# A nanobody against a bacterial DUF6876 domain

The nanobody covered a surface rich in aromatic side chains on a bacterial DUF6876 domain-containing protein. Its CDR3 loop ran along a strand near the target's N-terminus, while CDR2 lay against a neighbouring patch that included the C-terminus. All structures and effects were computed, with each outcome decided by a structure prediction and none by an experiment.

Target sequence: MKGHKMHLEIQDLSQFTGTQYWYKNSLFPGYTYTDGVKYVATQANAYWLMDAILSHQLIPKVKRELFQQWTLTLTENSAAVLVCDDGNDNVVMQIHIAFTDFPLSEIKMYLTNKVLLLPSEY

Starting nanobody: QVQLVESGGGVVQPGRSLRLSCAASGSISSIAIVGWYRQAPGKQRELVASIMVGSVHPNYADSVKGRFTISRDNSKNTMYLQMNSLKPEDTAVYYCYARVLSELNEEVYRQYIYWGQGTQVTVSS

Predicted complex (target, then binder):
Amino acid sequence: MKGHKMHLEIQDLSQFTGTQYWYKNSLFPGYTYTDGVKYVATQANAYWLMDAILSHQLIPKVKRELFQQWTLTLTENSAAVLVCDDGNDNVVMQIHIAFTDFPLSEIKMYLTNKVLLLPSEY
Amino acid sequence: QVQLVESGGGVVQPGRSLRLSCAASGSISSIAIVGWYRQAPGKQRELVASIMVGSVHPNYADSVKGRFTISRDNSKNTMYLQMNSLKPEDTAVYYCYARVLSELNEEVYRQYIYWGQGTQVTVSS
């Protein structure tokens, strides 16, 4: 039996069509996240993904984008690329991740008005 | 508490336009998301359009993209749904809604959903 990594499947995300709670981020004050983002973070041990997205809000070119689409895409050798775009296919920033055990080949999150949410929750 | 009052529904022929309005009152500073749902007879309620307050990126159902436009007039606390090129399939009761935040504790806001009364839109020849 491997460690206690929890299941996350793509169909589990479709249940998040709205959120009952908005959770305050303790490390990045003023930011919140939704039930769907919390589900991903807990089920995939992926609070690091939220931290990566929110820490890049310190960069002016990222911060000034009022609507941000963040896409994590797994690549070869357990690596990944995390891309921020403006929702109109204009890349703002790209971050290489050397290793991740994230269980889905791709996930998208929106960041707007300091709220991190799943596209299905918008 | 938030109160939402819709207006602008009616009967129109296919290809015509209607504009729905939704006036908000009460504790409106806590509104986080506003939008429109619709429900046709015998069908589940479906999202039509939404926008987060402070965002420039509205969300639309695929079936209405390019034909419907959500907008807001902050000076009147009013949201609009401009519905162009109406089709019989758009026939439904349209509800405006607001998602409102209330601080539950130092870590969490609770979201509440408030609904308007609904306004009937009928598109028929």

Residues are numbered sequentially along each chain, without an antibody numbering scheme. Every mutation was in the binder, and each mutant was built on and compared with the running best, initially the starting nanobody.

## The CDR2 patch and the CDR3 strand

The first mutant was Val53→Thr/Arg99→Asp/Val108→Ile/Arg110→Lys. In CDR2, the backbone of Val53 had hydrogen-bonded to target Asn113. In CDR3, Arg99 had grazed target Thr17, Gly18 and Thr19, Val108 had rested on Tyr21 and Tyr23, and Arg110 on Tyr21. The mutant came out far behind in the prediction, with no reliable binding mode. The charge reversal at position 99 was the most drastic chemical change, but its effect could not be separated from the others.

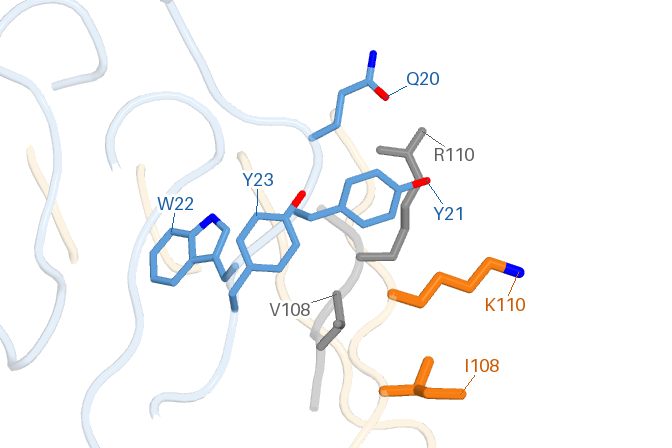
Val108→Ile/Arg110→Lys overlaid on the earlier pose near target Gln20, Tyr21, Trp22 and Tyr23, with old side chains gray, new ones orange and target residues blue. These views use one predicted model apiece and draw its polar contacts as dashes; the description keeps to bonds found in a majority of the models.

Ser55→Tyr replaced a small CDR2 residue that hydrogen-bonded to target Thr112 and Tyr122. It was predicted to weaken binding. The tyrosine gave up both partners and instead lay against Asn113, forming a hydrogen bond there. Its ring was probably too large for the space the serine had occupied.

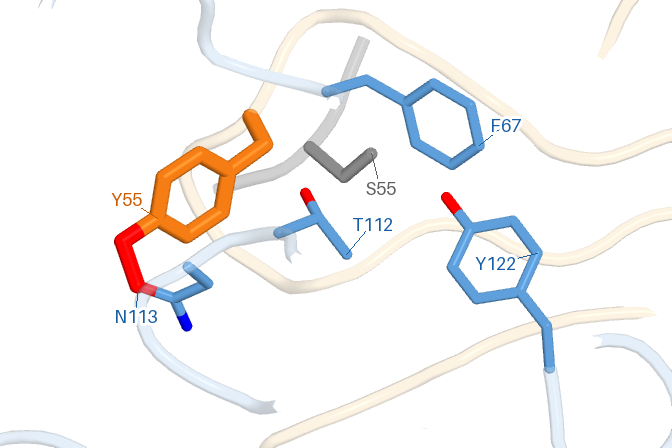
Ser55→Tyr with target Phe67, Thr112, Asn113 and Tyr122.

Ser55→Asn/Glu106→Asp/Arg110→Ile/Gln111→Phe paired another change to that serine with changes in CDR3. The Glu106 backbone had bonded to target Lys24, and Arg110 had leaned on Tyr21. Gln111 had rested on target Thr19 and hydrogen-bonded to Trp22 and to the backbones of Thr19 and Gln20.

This mutant was a poorer predicted binder. Asn55 and Ile110 kept the earlier contacts, but Asp106 only brushed Lys24, and binder Ala32 in CDR1 lost contact with target Trp22. Phe111 lay against Thr19 and Trp22 and kept the backbone bond to Gln20, but its ring could not supply the other hydrogen bonds. Any of these losses may have contributed.

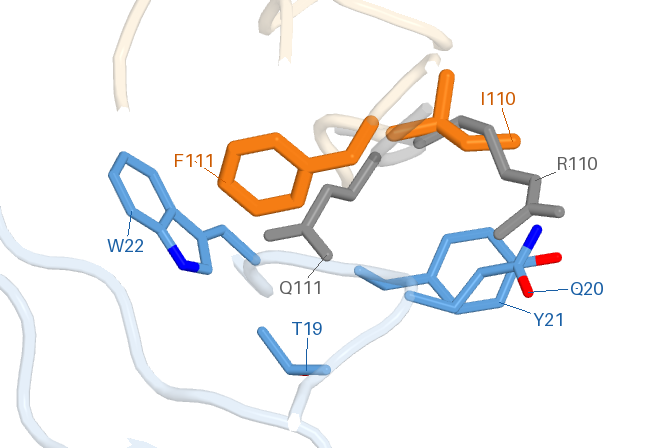
Arg110→Ile/Gln111→Phe with target Thr19, Gln20, Tyr21 and Trp22.

In Ser50→Asp/Arg99→Phe/Leu101→Gln/Glu106→Tyr, the original Ser50 of CDR2 had been at the margin of target Tyr122, and Arg99 at the margin of Thr17 to Thr19. Leu101 had covered part of target Trp22, and the Glu106 backbone had bonded to Lys24. The combination was predicted to be very harmful, and the complex could not be modelled with confidence. A polar glutamine may have been a poor partner for the tryptophan ring, although that mutation was not tested alone.

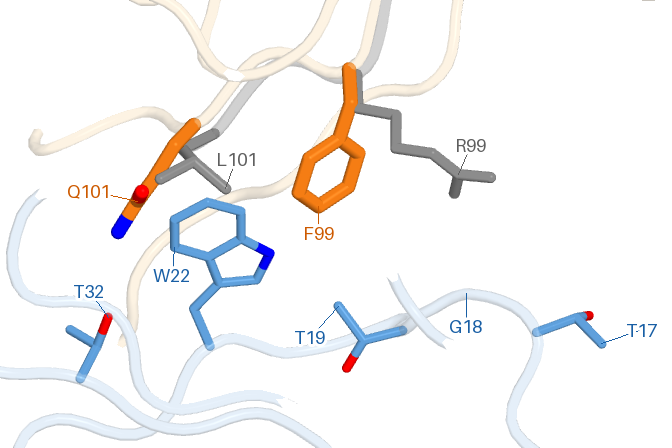
Arg99→Phe/Leu101→Gln overlaid on the earlier pose, with target Thr17, Gly18, Thr19, Trp22 and Thr32.

Met52→Gln altered the CDR2 side chain that nestled among target Thr112, Asn113, Val115, Leu117 and Tyr122. It was predicted to weaken binding sharply and left no dependable pose. Glutamine is close to methionine in length, so the likely cost was burying a polar amide against the hydrophobic valine, leucine and tyrosine ring.

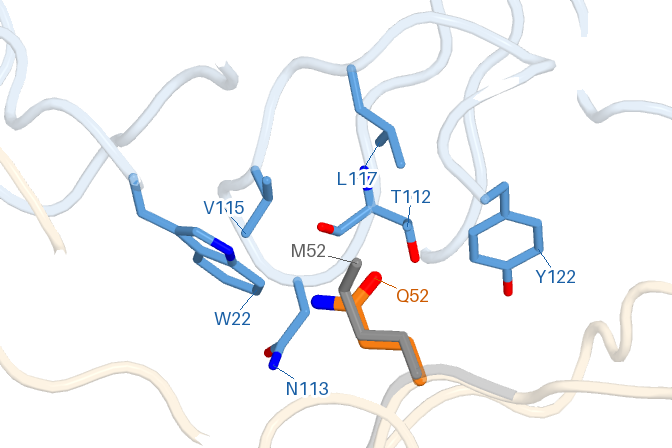
Met52→Gln overlaid on the earlier pose, with target Trp22, Thr112, Asn113, Val115, Leu117 and Tyr122.

Arg99→Leu changed only the CDR3 arginine that skimmed target Thr17 to Thr19. The mutant fell far behind in the prediction and had no well-defined placement. Such light contacts did not explain the loss, and the arginine may have mattered through its charge or by supporting the loop's shape. The result made position 99 a plausible contributor in the earlier mutants carrying aspartate or phenylalanine there.

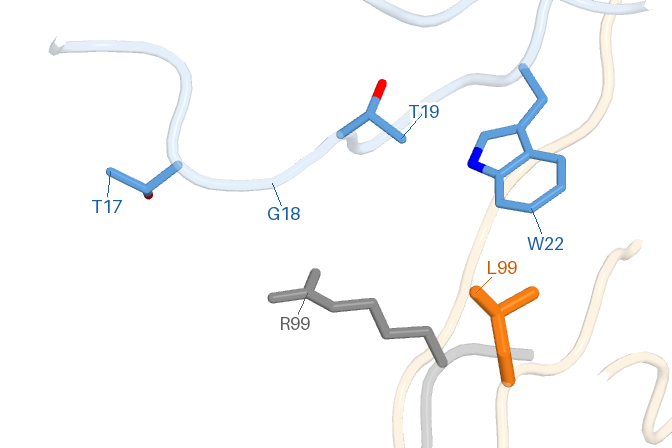
Arg99→Leu with target Thr17, Gly18, Thr19 and Trp22.

Asn59→Phe/Asn105→Asp/Tyr109→Thr/Gln111→His involved both loops. Asn59 in CDR2 had touched target Tyr122 and bonded to its backbone, while the Asn105 backbone had bonded to Lys24. Tyr109 had paired backbones with target Trp22 and lain against Trp22, Lys24 and Thr32, and Gln111 had engaged Thr19, Gln20 and Trp22. The result was a much poorer predicted binder whose position on the target was uncertain. Losing the broad ring of Tyr109 was one possible cause among several.

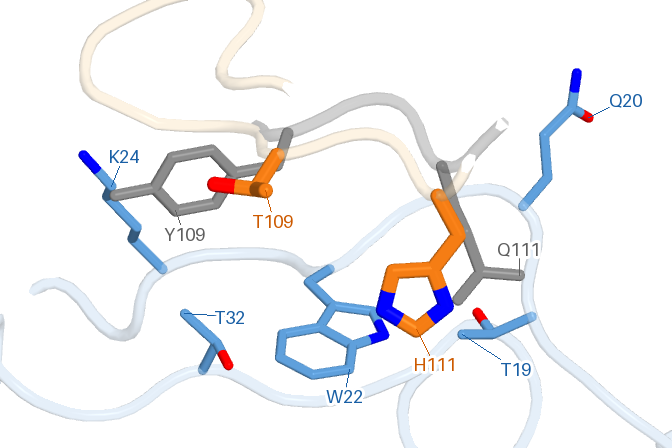
Tyr109→Thr/Gln111→His with target Thr19, Gln20, Trp22, Lys24 and Thr32.

## CDR2 beside Thr112 and Tyr122

Ser55→Arg put a long, positively charged side chain in place of the serine bonded to target Thr112 and Tyr122. It came out behind in the prediction. The arginine preserved both hydrogen bonds and added packing against Phe67 and Thr112, so the contacts alone did not account for the result. Fitting in a large, flexible group may have cost more than it gained.

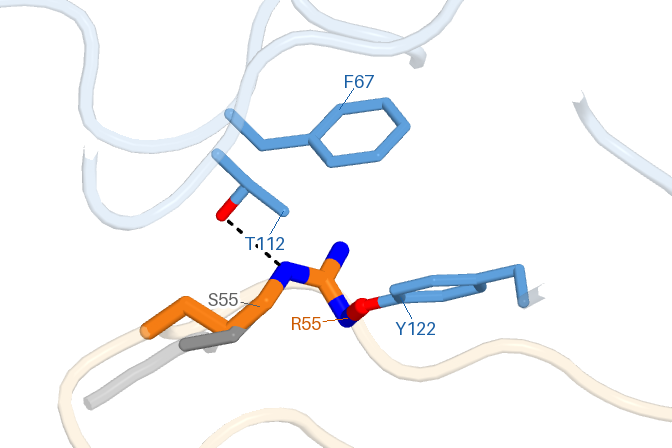
Ser55→Arg with target Phe67, Thr112 and Tyr122.

Ser55→Lys placed a different basic residue at the same site beside target Thr112 and Tyr122. This mutation was predicted to be severely harmful, and no trustworthy pose emerged. Every replacement at position 55 was larger than serine, which suggested a preference for a compact side chain, although size did not explain why lysine fared worse than arginine.

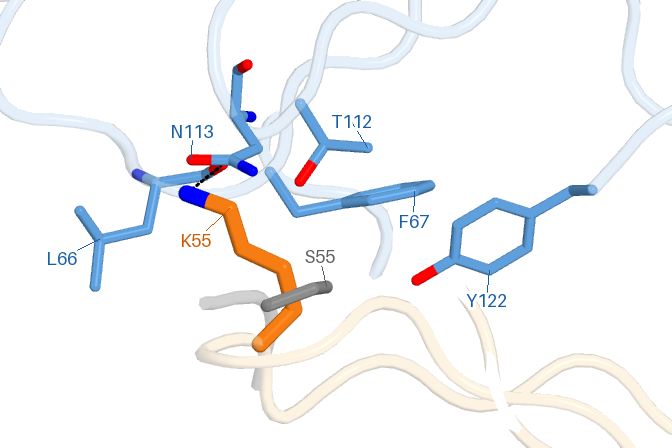
Ser55→Lys with target Leu66, Phe67, Thr112, Asn113 and Tyr122.

## CDR3 along the Gln20 to Lys24 segment

Val108→Trp enlarged the side chain resting on target Tyr21 and Tyr23. It was predicted to strengthen binding and became the running best. Trp108 kept both partners, and its broad indole ring probably covered them more fully than valine had. Elsewhere, the backbone of binder Met52 gained a hydrogen bond to target Tyr122, and Arg99 gained one to the backbone of Glu121, suggesting a small adjustment across the interface.

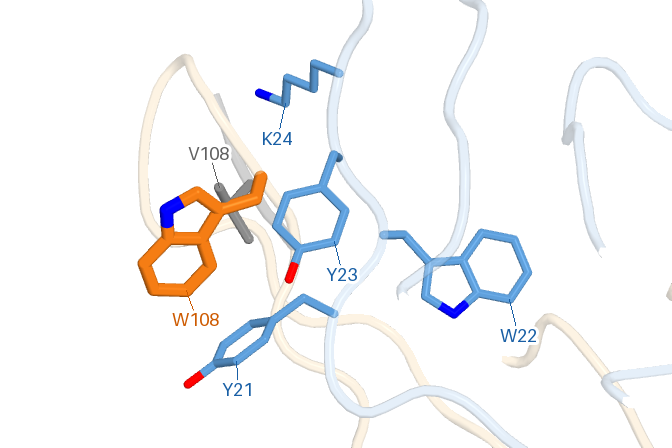
Val108→Trp with target Tyr21, Trp22, Tyr23 and Lys24.

Asn59→Tyr/Leu101→Phe/Asn105→Gln/Tyr109→Phe was built on the Trp108 design. Asn59 had contacted target Tyr122, Leu101 had touched Trp22, Asn105 had bonded to Lys24 through its backbone, and Tyr109 had spanned Trp22, Lys24 and Thr32. The prediction put this mutant far behind and gave it no convincing binding mode. The new rings at positions 59 and 101 may have crowded the interface, but no single mutation could be blamed.

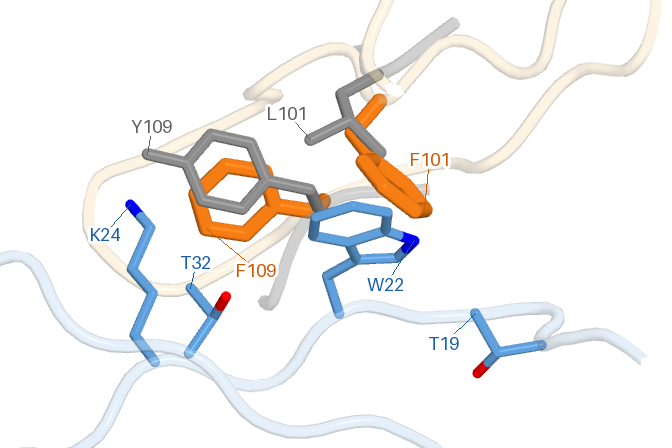
Leu101→Phe/Tyr109→Phe overlaid on the earlier pose, with target Thr19, Trp22, Lys24 and Thr32.

Arg99→Asn/Leu101→Met/Trp108→Phe/Gln111→Asn was confined to CDR3. The original residues had contacted, respectively, the target's Glu121 backbone, Trp22, the Tyr21 and Tyr23 pair, and the Thr19 to Trp22 stretch. Binding was predicted to be much weaker, and the nanobody adopted a different pose. Asn99 bonded to the backbone of target Trp48, Met101 met His56, Phe108 met Gln94, and Asn111 lay on Ile95 and paired backbones with His96. Changing several anchors together had probably destabilized the original arrangement.

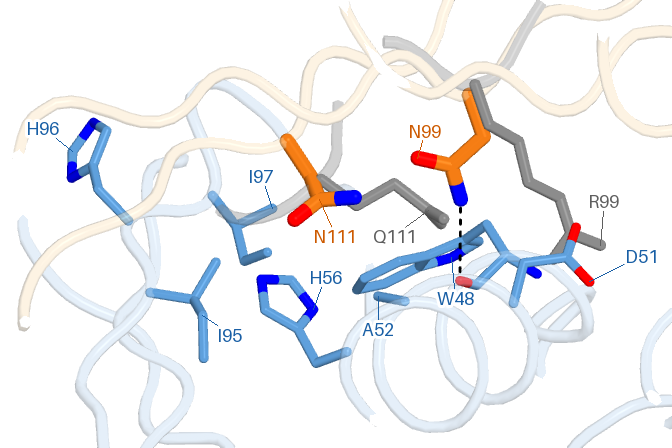
Arg99→Asn/Gln111→Asn with the earlier binder overlaid on the mutant's pose, near target Trp48, Asp51, Ala52, His56, Ile95, His96 and Ile97.

Gln111→Glu exchanged an amide for a carboxylate at the residue bonded to target Thr19, Gln20 and Trp22. On its own it was predicted to be very harmful, leaving the pose unresolved. Glutamate cannot donate a side-chain hydrogen bond, so losing the link to the Thr19 backbone may have mattered in this background.

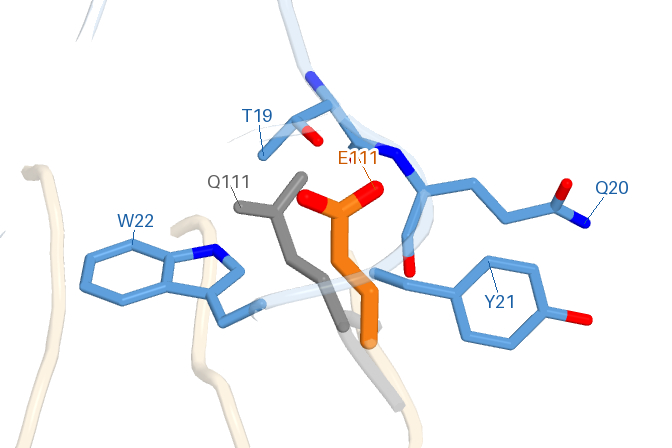
Gln111→Glu overlaid on the earlier pose, with target Thr19, Gln20, Tyr21 and Trp22.

Glu107→Asp shortened a residue whose backbone paired with that of target Lys24. It gave a far poorer predicted binder, with no secure placement. The charge was unchanged and the original bond did not involve the side chain, so the contacts offered no explanation.

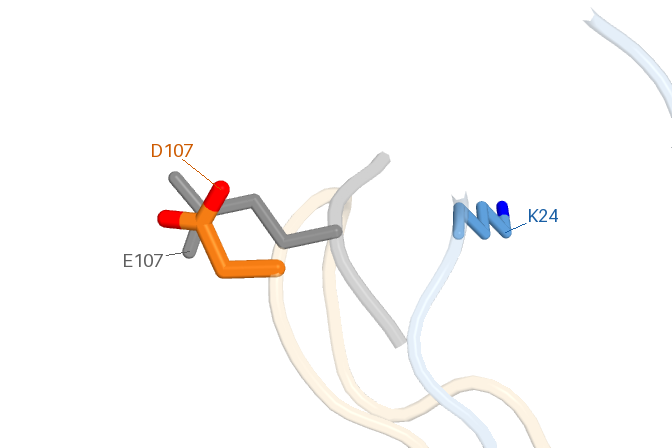
Glu107→Asp overlaid on the earlier pose beside target Lys24.

## The edges of CDR2 and CDR3

Val56→Thr/Leu104→Glu/Glu107→Asp/Gln111→Glu combined the two preceding mutations with changes to Val56, which had rested on target Leu66, and Leu104, which had no consistent target contact. The mutant came out ahead in the prediction and replaced the running best. Thr56 lightly touched target Leu66 and Phe67, Glu104 brushed Tyr21, and Asp107 retained the backbone pairing with Lys24. Glu111 still lay on Thr19 and bonded to Gln20 and Trp22, but lacked the bond to the Thr19 backbone.

These contacts did not explain why two individually harmful mutations were accepted together with the others. More polar residues at positions 56 and 104 may have changed how the loops settled, but the gain could be assigned only to the whole set.

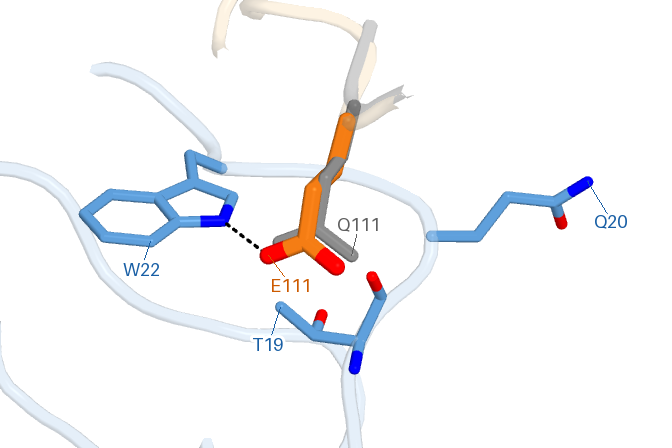
Gln111→Glu in the combined mutant, with target Thr19, Gln20 and Trp22.

Pro58→Arg, added to that design, replaced a CDR2 proline that only grazed target Tyr122. It was predicted to strengthen binding greatly and was carried forward. Arg58 itself made no lasting contact with the target. Its neighbour His57 gained packing against target Tyr122 and lost it against Gly87, while binder Asn59 lost its hydrogen bond to the Tyr122 backbone. The benefit was probably indirect, with removal of the rigid proline letting CDR2 fit more closely around Tyr122.

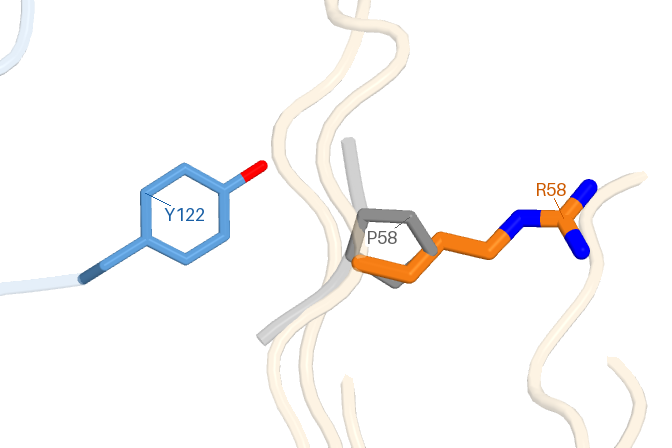
Pro58→Arg near target Tyr122.

## The interface as a whole

The best design overall carried Val56→Thr/Pro58→Arg/Leu104→Glu/Glu107→Asp/Val108→Trp/Gln111→Glu. It was a far better predicted binder than the starting nanobody, and its interface was modelled with confidence.

Final nanobody: QVQLVESGGGVVQPGRSLRLSCAASGSISSIAIVGWYRQAPGKQRELVASIMVGSTHRNYADSVKGRFTISRDNSKNTMYLQMNSLKPEDTAVYYCYARVLSEENEDWYREYIYWGQGTQVTVSS

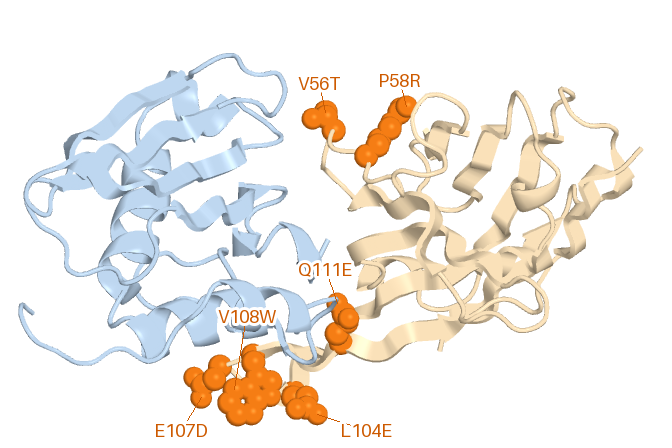
The final complex, with the target pale blue, the binder pale orange and side chains that differ from the start shown as orange spheres.

Along the target's N-terminal strand, the predictions favored a CDR3 that paired its backbone with Gln20, Trp22 and Lys24 and covered the nearby rings. Tryptophan at binder position 108 suited target Tyr21 and Tyr23. Binder Ala32, Leu101 and Tyr109 surrounded target Trp22, and Glu103 formed a salt bridge with Lys24, although these residues were never varied alone. Arginine was favored at position 99 despite its modest contacts.

On the C-terminal patch, the predictions favored hydrophobic Met52 against target Val115, Leu117 and Tyr122, and a small hydrogen-bonding serine at position 55 beside Thr112. They also favored arginine over proline at position 58, with binder His57 lying against target Phe67, Tyr110 and Tyr122.

The predictions argued against a polar amide at position 52, larger side chains at 55 and replacement of Arg99. Asp107 and Glu111 were each disfavored alone and succeeded only as a pair accompanied by Thr56 and Glu104.